The surface covered by this antibody Fv was a patch of helices and neighboring loops, where charged side chains lay among aromatic and aliphatic ones. It belonged to a DUF4326 domain-containing protein from the Terrabacteria group, possibly a single domain of a longer chain. All structures here were predicted, and every outcome was computed from them rather than measured.

Target sequence: MQKVVNRRKDREEVYIGRGSKWGNPFKVGEHGAKGECVQLFTEWICRGEGRYLLNQLGELEGKTLGCYCAPKGGTDHTHRPWVCHGQVLLALLQHRRAKLSRRAAA

Starting Fv, numbered sequentially along each chain: VH: EVQLQQSGAELVKPGASVKLSCTASGFSVTSKYMHWVKQRPEQGLEWIGRILPKLGLLKYDPKFQGKATITADTSSNAAYLQLSSLTSEDTAVYFCARGPFQLKYWGQGTLVTVSS VL: DIVLTQSPASLAVSLGQRATISCRASESVSDIVSEYMHWYQQKPGQPPKLLIYRVSNLQSGIPTRFSGSGSRTDFTLTINPVEADDVATYYCQQSFNFPLAFGGGTKLEIK

The predicted pose of the binder on its target:
């Protein structure tokens, strides 16, 4: 199962934090609380200016994601409440995987 | 304590423009989504648009594009709504509100009356 | 554009009874993360007041007799028991997609 890990604690295969194209443009404290910034990221990537990244999700498939916002020991999209935008990316990857399976079965 | 204080009521003639203000205390407008909502007398609520000044994110309901201009000013810690080419259909109370999604904090509203 | 249809337009309820207000969206207001339906109360001469956010989360300071439920396109605000202070107009609001939209409102009265 794919995870997002904290870069200070573990090694990632792909960096998704600030400075990368996968970074959350909404800063905790500045633009909202932690949970609000995750929801803002979701709006931005699914329906906003970041939507172009949905066509690039394949780059992340099967990779361990890393940022500074993940909890110690890592997390994934099954652990609520979400505290890291990496959990949004993992959920989008799961949705993409399910879509591709339906297309292949058709 | 978060508060939104709106400018006073306006009585204006058709064809004029008006600029409404919404001054924030307890937070900086530059980093928050500020919304504008219209309510005509005894009518429901209509979303006009929102702004997040720091990131330059601005959205309008297409019905208000050309009618409404939303701006913000960090030095005055205020958001603004300008309405142009006023008609009787613009007679309403205009609210500002804060929030990215749900609108927890609201100003008291500004009545704009367009009268010939 | 997503249209929110509230029913009924007005409702008269006896004190102590249950009031149920419906909001139907023309398209789903849910994604893989959340469901973006919110409820407001508005009394004459006042701004709207947030009651419920993201379907069923009670806003701080709102009495527990207010509750929300629903998913995708069908949402309900429930007031049980109704008290005199609840005389107001109630609005649903979606924040899923632009333009954001409010329902047409439901006026609650005590009979």
């Amino acid at each position: 199962m794919q995870k997002v890990v904290n870069r200070r604690k573990d090694r990632e295969e792909v960096y998704i934090g600030r400075g990368s194209k996968w970074g959350n443009p909404f800063k905790v404290g500045e633009h909202g609380a932690k949970g609000e910034c995750v929801q803002l990221f979701t709006e931005w990537i699914c329906r906003g200016e970041g939507r172009y990244l949905l066509n690039q999700l394949g780059e992340l498939e099967g990779k361990t994601l890393g940022c500074y916002c993940a909890p110690k020991g890592g997390t994934d999209h099954t652990h609520r409440p979400w505290v890291c935008h990496g959990q949004v990316l993992l959920a989008l990857l799961q949705h993409r995987r399910a879509k591709l399976s339906r297309r292949a079965a058709a | 304590e978060v508060q939104l204080q709106q400018s006073g009521a306006e009585l204006v003639k058709p064809g004029a423009s008006v600029k409404l203000s919404c001054t924030a205390s307890g937070f900086s407008v530059t980093s928050k989504y500020m919304h504008w909502v219209k309510q005509r007398p005894e009518q429901g609520l209509e979303w006009i648009g929102r702004i997040l000044p720091k990131l330059g994110l601005l959205k309008y309901d297409p019905k208000f594009q050309g009618k409404a201009t939303i701006t913000a000013d960090t030095s005055s810690n205020a958001a603004y709504l300008q309405l142009s080419s006023l008609t009787s259909e613009d007679t309403a109370v205009y609210f500002c509100a804060r929030g990215p999604f749900q609108l927890k904090y609201w100003g008291q509203g500004t009545l704009v009356t367009v009268s010939s | 554009d997503i249209v929110l249809t509230q029913s009924p337009a007005s409702l008269a309820v006896s004190l102590g009874q249950r009031a149920t207000i419906s909001c139907r969206a023309s398209e789903s207001v849910s994604d893989i993360v959340s469901e973006y339906m919110h409820w407001y109360q508005q009394k004459p001469g006042q701004p709207p007041k947030l009651l419920i956010y993201r379907v069923s989360n009670l806003q701080s300071g709102i009495p527990t007799r207010f509750s929300g439920s629903g998913s995708r396109t069908d949402f309900t605000l429930t007031i049980n028991p109704v008290e005199a202070d609840d005389v107001a107009t109630y609005y649903c609001q979606q924040s899923f997609n632009f333009p954001l939209a409010f329902g047409g409102g439901t006026k609650l009265e005590i009979k």

Initially, the heavy chain covered the target's Phe26, Glu30 and His31 loop and reached the helix at Gln39, Leu40 and Glu43. The light chain met target Thr42 and Arg47, as well as Arg80, Trp82, Ala91 and Leu92. Each variant was compared with the parent sequence, meaning the best design up to that point.

The first variant combined heavy-chain L57F with light-chain V33A and F96L. Leu57 had rested against target Phe26, Val33 against Thr42 and Trp82, and Phe96 against Arg47, with the light-chain pair also making backbone hydrogen bonds to Arg80 and Arg47, respectively. The combination was predicted to improve binding and became the parent sequence. Ala33 and Leu96 kept those contacts with less bulk, while Phe57 added target Trp44 and Glu49. The larger ring may have filled an aromatic corner better, though no mutation could be credited separately.

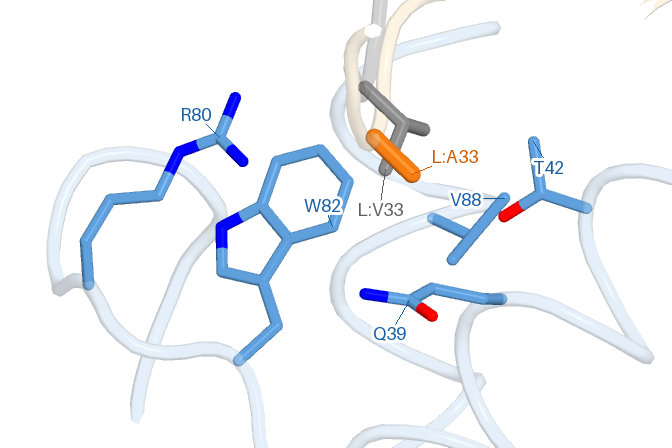
Light-chain V33A near target Thr42, Arg80 and Trp82, with the old side chain gray, the new one orange and target residues blue. Each close-up shows one of several predicted models, with close polar atoms joined by dashes; the text follows the consensus of the predictions, so the two can differ.

Heavy-chain P53R changed a CDR-H2 proline that had no consistent contact with the target. The variant ranked higher and was carried forward. Arg53 made no lasting contact either, so the contacts did not explain the gain. Releasing proline's backbone constraint or adding positive charge to a loop facing target Glu30 may have mattered.

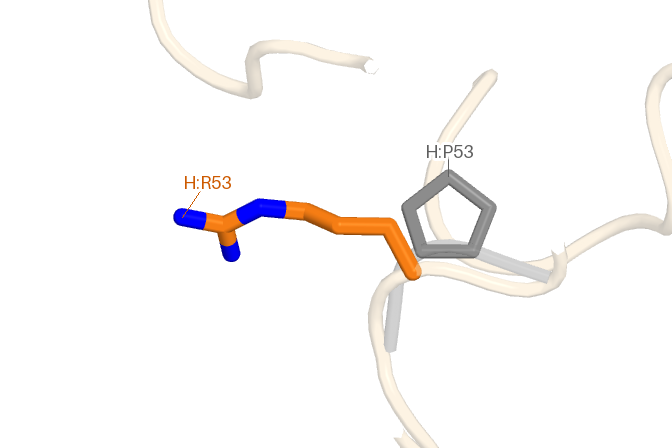
Heavy-chain P53R, with no target residue close enough to be drawn.

Light-chain I32L and S95F came together. Ile32 had lain against target Trp82 and Leu92 and hydrogen-bonded to Arg80 through the backbone, while Ser95 only grazed Glu43. The pair was predicted to be strongly deleterious. Leu32 kept its partners and added Ala91, and Phe95 remained marginal, but light-chain Asp31 lost its packing against target Arg47. Either change might have shifted the light-chain loops.

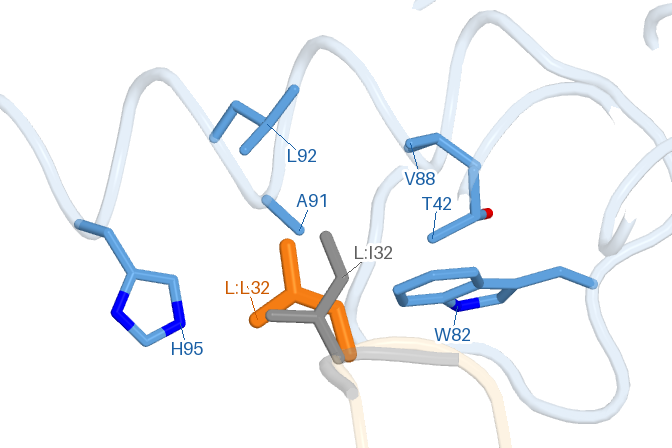
Light-chain I32L among target Trp82, Val88, Ala91 and Leu92.

Heavy-chain S31D was joined by light-chain D31G and N97P. Ser31 had hydrogen-bonded to target Glu30, Asp31 had formed a salt bridge with Arg47 and touched Thr42, and Asn97 had brushed Arg47. This variant ranked far lower, and the complex could not be modelled reliably. Placing an acid beside Glu30, deleting a salt bridge and constraining CDR-L3 with proline were all plausible causes.

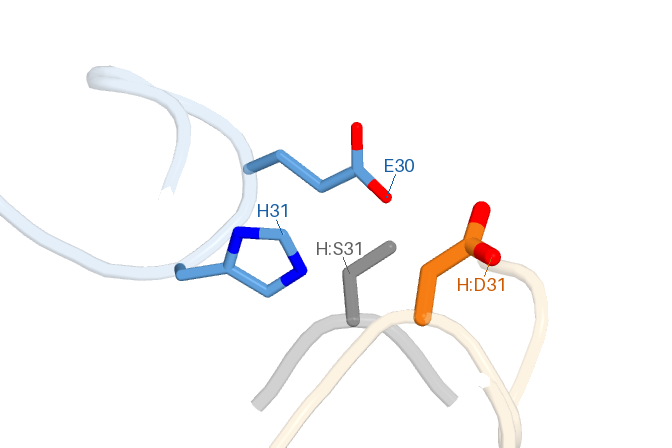
Heavy-chain S31D beside target Glu30 and His31.

Light-chain L96W replaced a leucine that lay along target Arg47 and made a backbone hydrogen bond to it. The mutation was expected to hurt considerably. Trp96 still touched Arg47 but lacked the hydrogen bond, and light-chain Asp31 and Ala33 lost their packing against Arg47 and Thr42, respectively. New contacts elsewhere, with target Phe26, Gln39 and Ala91, did not compensate. The indole was probably too bulky for a position that had accommodated phenylalanine and leucine.

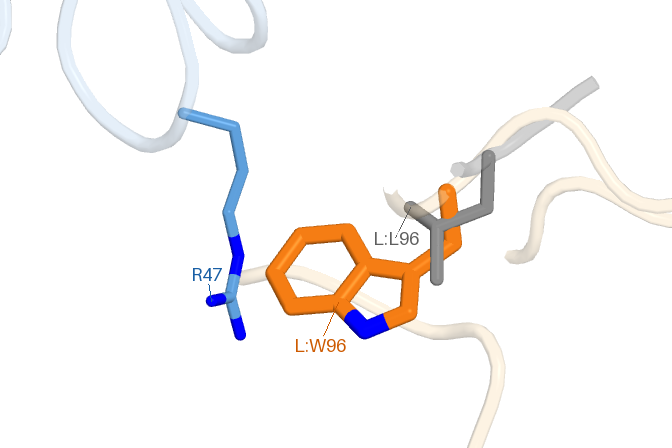
Light-chain L96W next to target Arg47.

Heavy-chain S31H altered the serine that touched and hydrogen-bonded to target Glu30. It was predicted to be neutral, and the parent sequence stayed. His31 preserved both interactions, while packing against Glu30 passed from heavy-chain Lys54 to Lys32. The position apparently had room for a larger hydrogen-bond donor but gained nothing from it.

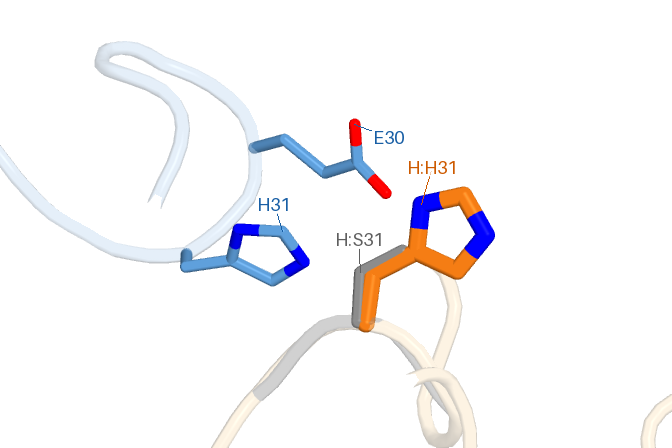
Heavy-chain S31H alongside target Glu30 and His31.

Heavy-chain L55I and P100L were paired. Leu55 had nestled against target Phe26 and His31, and Pro100 against Glu36 and Leu40. Together they were predicted to impair binding severely, and no dependable placement of the Fv emerged. Both kept a nonpolar side chain, which suggested a problem of shape, perhaps including the loss of proline's hold on the CDR-H3 backbone.

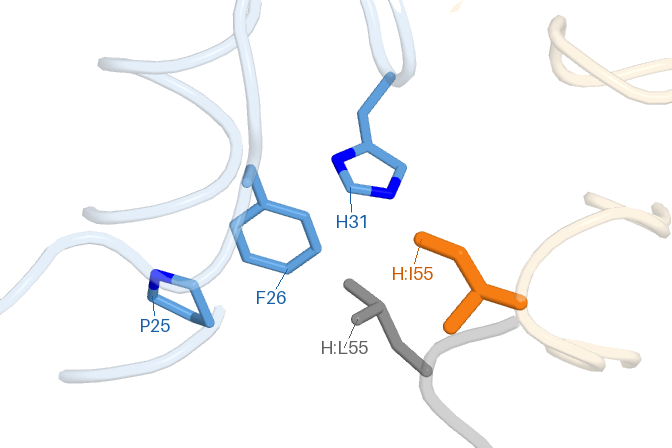
Heavy-chain L55I near target Pro25, Phe26 and His31.

Heavy-chain L55I was then made alone, at the same contact with target Phe26 and His31. It ranked lower, though less drastically than the pair. Ile55 kept both partners, so branching closer to the backbone presumably gave a poorer fit against their rings. The comparison also implied that P100L had added to the preceding loss, at least in that combination.

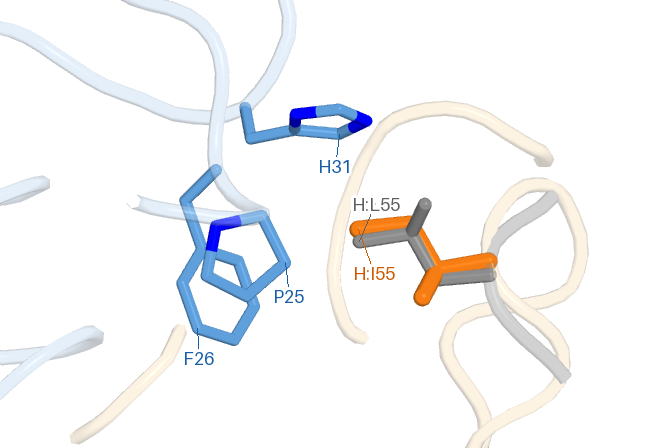
Heavy-chain L55I as a single mutation, with target Pro25, Phe26 and His31.

Light-chain S95G removed a side chain that only skimmed target Glu43. The change was predicted to be deleterious. Gly95 stayed at the margin. Light-chain Ile32 gained a contact with target Ala91 and light-chain Arg54 a hydrogen bond to Gln39, but Asp31 again lost its packing against Arg47. Since the variant containing Phe95 had shown that loss too, serine may have helped position the surrounding loops.

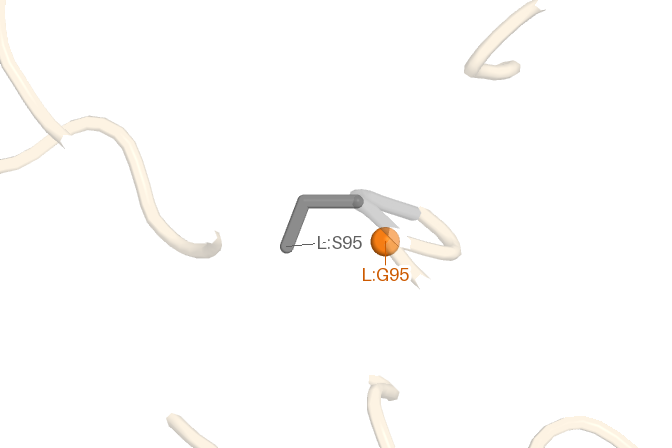
Light-chain S95G, with no target residue near enough to show.

Heavy-chain S31P and R50Q changed the serine bonded to target Glu30 and the arginine salt-bridged to Glu43. The variant was expected to hurt badly, and its binding mode was left uncertain. Proline cannot donate a hydrogen bond and glutamine has no charge, so interactions with both target acids were probably weakened. Their shares of the loss could not be separated.

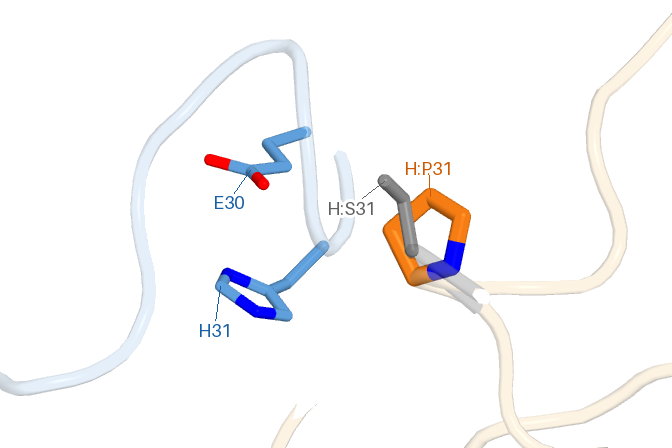
Heavy-chain S31P by target Glu30 and His31.

Light-chain D31K and R54V involved the aspartate that touched target Thr42 and paired with Arg47, and an arginine in only faint contact with Gln39. The result ranked far below the parent sequence, without a trustworthy model of the complex. Lysine facing Arg47 would turn attraction into repulsion, which made it the likelier cause, although R54V was never tested alone.

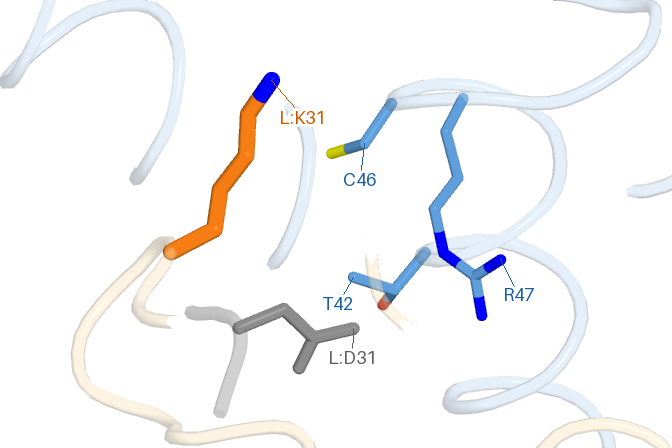
Light-chain D31K with target Thr42, Cys46 and Arg47.

Heavy-chain R50K and F57M were combined with light-chain D31N. Arg50 and Asp31 had formed salt bridges with target Glu43 and Arg47, respectively, and Phe57 had leaned on Phe26 and Glu49. These mutations were predicted to impair binding greatly, and the Fv could not be placed with confidence. Each looked conservative, yet lysine lacks arginine's broad guanidinium group, methionine has no ring, and asparagine has no charge. Several modest losses may have accumulated.

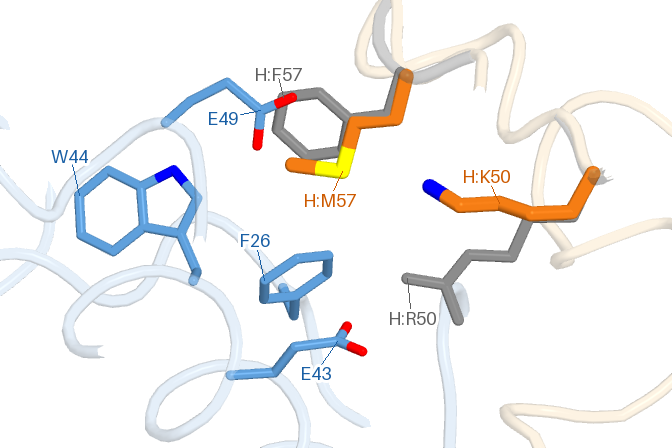
Heavy-chain F57M and R50K, with the variant laid onto the earlier design's pose, near target Phe26, Glu43, Trp44 and Glu49.

Heavy-chain Y33H exchanged a CDR-H1 tyrosine that sat against target Leu40. It was predicted to be beneficial and entered the parent sequence. His33 retained the Leu40 contact, and light-chain Phe98 now lay against target Glu43. The smaller ring may have let the two chains settle more closely around the helix.

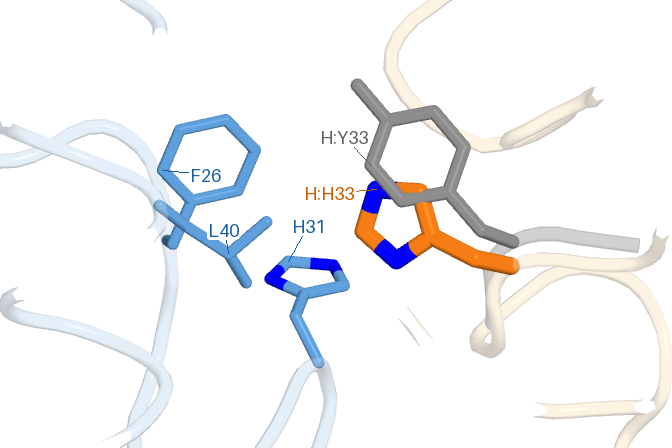
Heavy-chain Y33H near target Phe26, His31 and Leu40.

Light-chain Y36L and F98M replaced aromatic residues that touched target Gln39 and Glu43, respectively. The variant ranked much lower. Leu36 no longer held a contact, and Met98 scarcely reached Glu43. Light-chain Ser34 gained a hydrogen bond to Gln39, but heavy-chain Ser31 lost its bond to Glu30, heavy-chain Phe57 left Trp44, and light-chain Asp31 stopped packing against Arg47. Such scattered losses suggested that one or both rings helped seat the whole Fv.

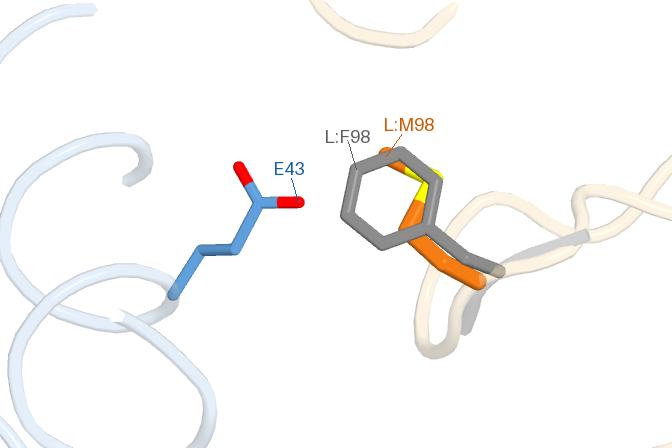
Light-chain F98M beside target Glu43.

Heavy-chain Q102R was accompanied by light-chain A33V, a return to the starting residue. Gln102 had been at the fringe of target Glu36, while Ala33 touched Thr42 and Trp82 and made a backbone hydrogen bond to Arg80. The pair was expected to hurt. Arg102 formed a salt bridge with Glu36 and Val33 kept alanine's contacts, but light-chain Ser34 lost its packing against Gln39. Valine may have crowded CDR-L1, or the new bridge may not have repaid the cost of displacing water from the charges.

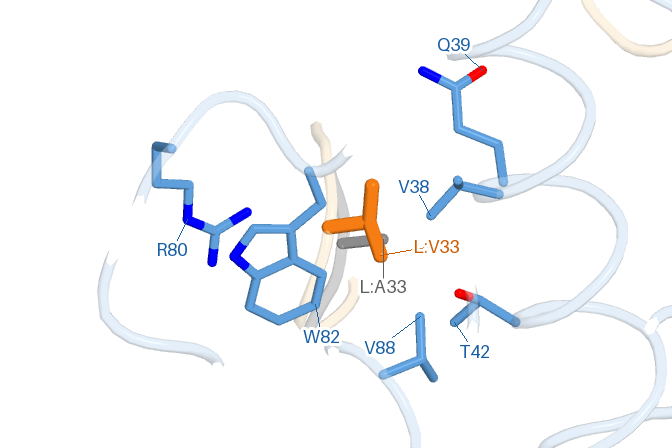
Light-chain A33V among target Gln39, Thr42, Arg80 and Trp82.

Light-chain N97H and L100H both fell in CDR-L3, where Asn97 had lightly touched target Arg47 and Leu100 had no regular target partner. The variant was predicted to improve binding and became the parent sequence. Neither histidine engaged the target more than its predecessor, but heavy-chain Phe101 regained a contact with Glu43 seen in the starting design. An indirect adjustment between the chains seemed possible, with neither mutation isolated.

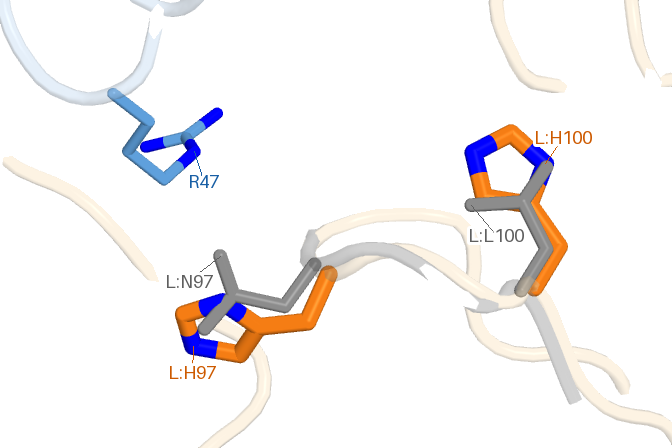
Light-chain N97H and L100H, shown with target Arg47.

Heavy-chain H33T and L55W were made with light-chain Y36T. His33 had contacted target Leu40, Leu55 had met Phe26 and His31, and Tyr36 had covered Gln39. The set was predicted to be highly deleterious and yielded no reliable arrangement of the complex. The threonines may have left gaps along the helix, and tryptophan may have overfilled a site already sensitive to shape.

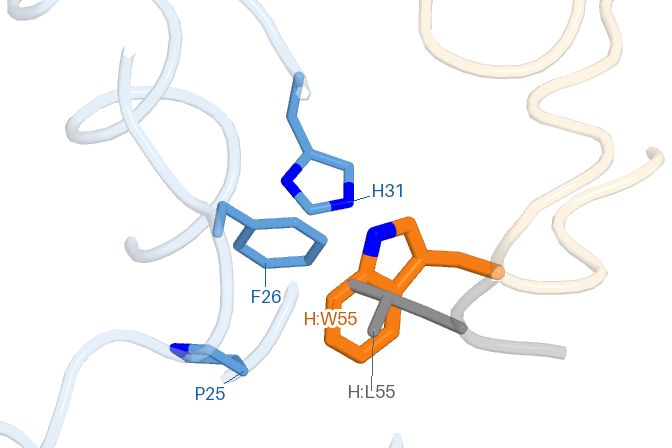
Heavy-chain L55W near target Pro25, Phe26 and His31.

The best design overall carried heavy-chain Y33H, P53R and L57F with light-chain V33A, F96L, N97H and L100H. It ranked far higher than the starting Fv, and its interface was modelled with confidence.

Final sequence: VH: EVQLQQSGAELVKPGASVKLSCTASGFSVTSKHMHWVKQRPEQGLEWIGRILRKLGFLKYDPKFQGKATITADTSSNAAYLQLSSLTSEDTAVYFCARGPFQLKYWGQGTLVTVSS VL: DIVLTQSPASLAVSLGQRATISCRASESVSDIASEYMHWYQQKPGQPPKLLIYRVSNLQSGIPTRFSGSGSRTDFTLTINPVEADDVATYYCQQSLHFPHAFGGGTKLEIK

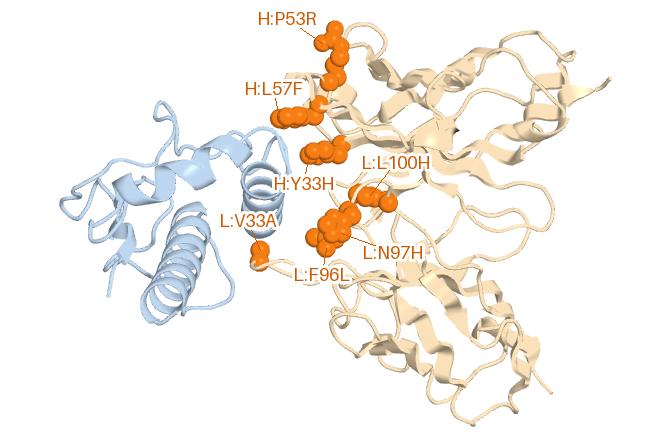
The whole final complex, with the target pale blue, the binder pale orange and side chains that differ from the start as orange spheres.

Overall, the predictions favored a binder that matched the target's charges and fitted closely around its helix. They favored heavy-chain Arg50 opposite target Glu43, light-chain Asp31 opposite Arg47, and a hydrogen-bond donor, serine or histidine, at heavy-chain position 31 facing Glu30, which also paired with heavy-chain Lys54. The preferred designs covered the target's Phe26 region with heavy-chain Leu55 and Phe57, and its Gln39, Leu40 and Glu43 with the rings of heavy-chain His33, Pro100 and Phe101 and light-chain Tyr36 and Phe98. Light-chain Ile32 and the small Ala33 served the Arg80, Trp82 and Leu92 edge, while light-chain Ser95 and Leu96 suited CDR-L3.

The predictions disfavored tryptophan at light-chain position 96, glycine at light-chain position 95 and isoleucine at heavy-chain position 55. Variants that altered either of the Glu43 and Arg47 salt bridges or removed rings along the helix also ranked far lower, though always with several mutations at once. Added contacts alone were a poor guide, and changes that preserved this network while adjusting the residues around it were the ones most often expected to help.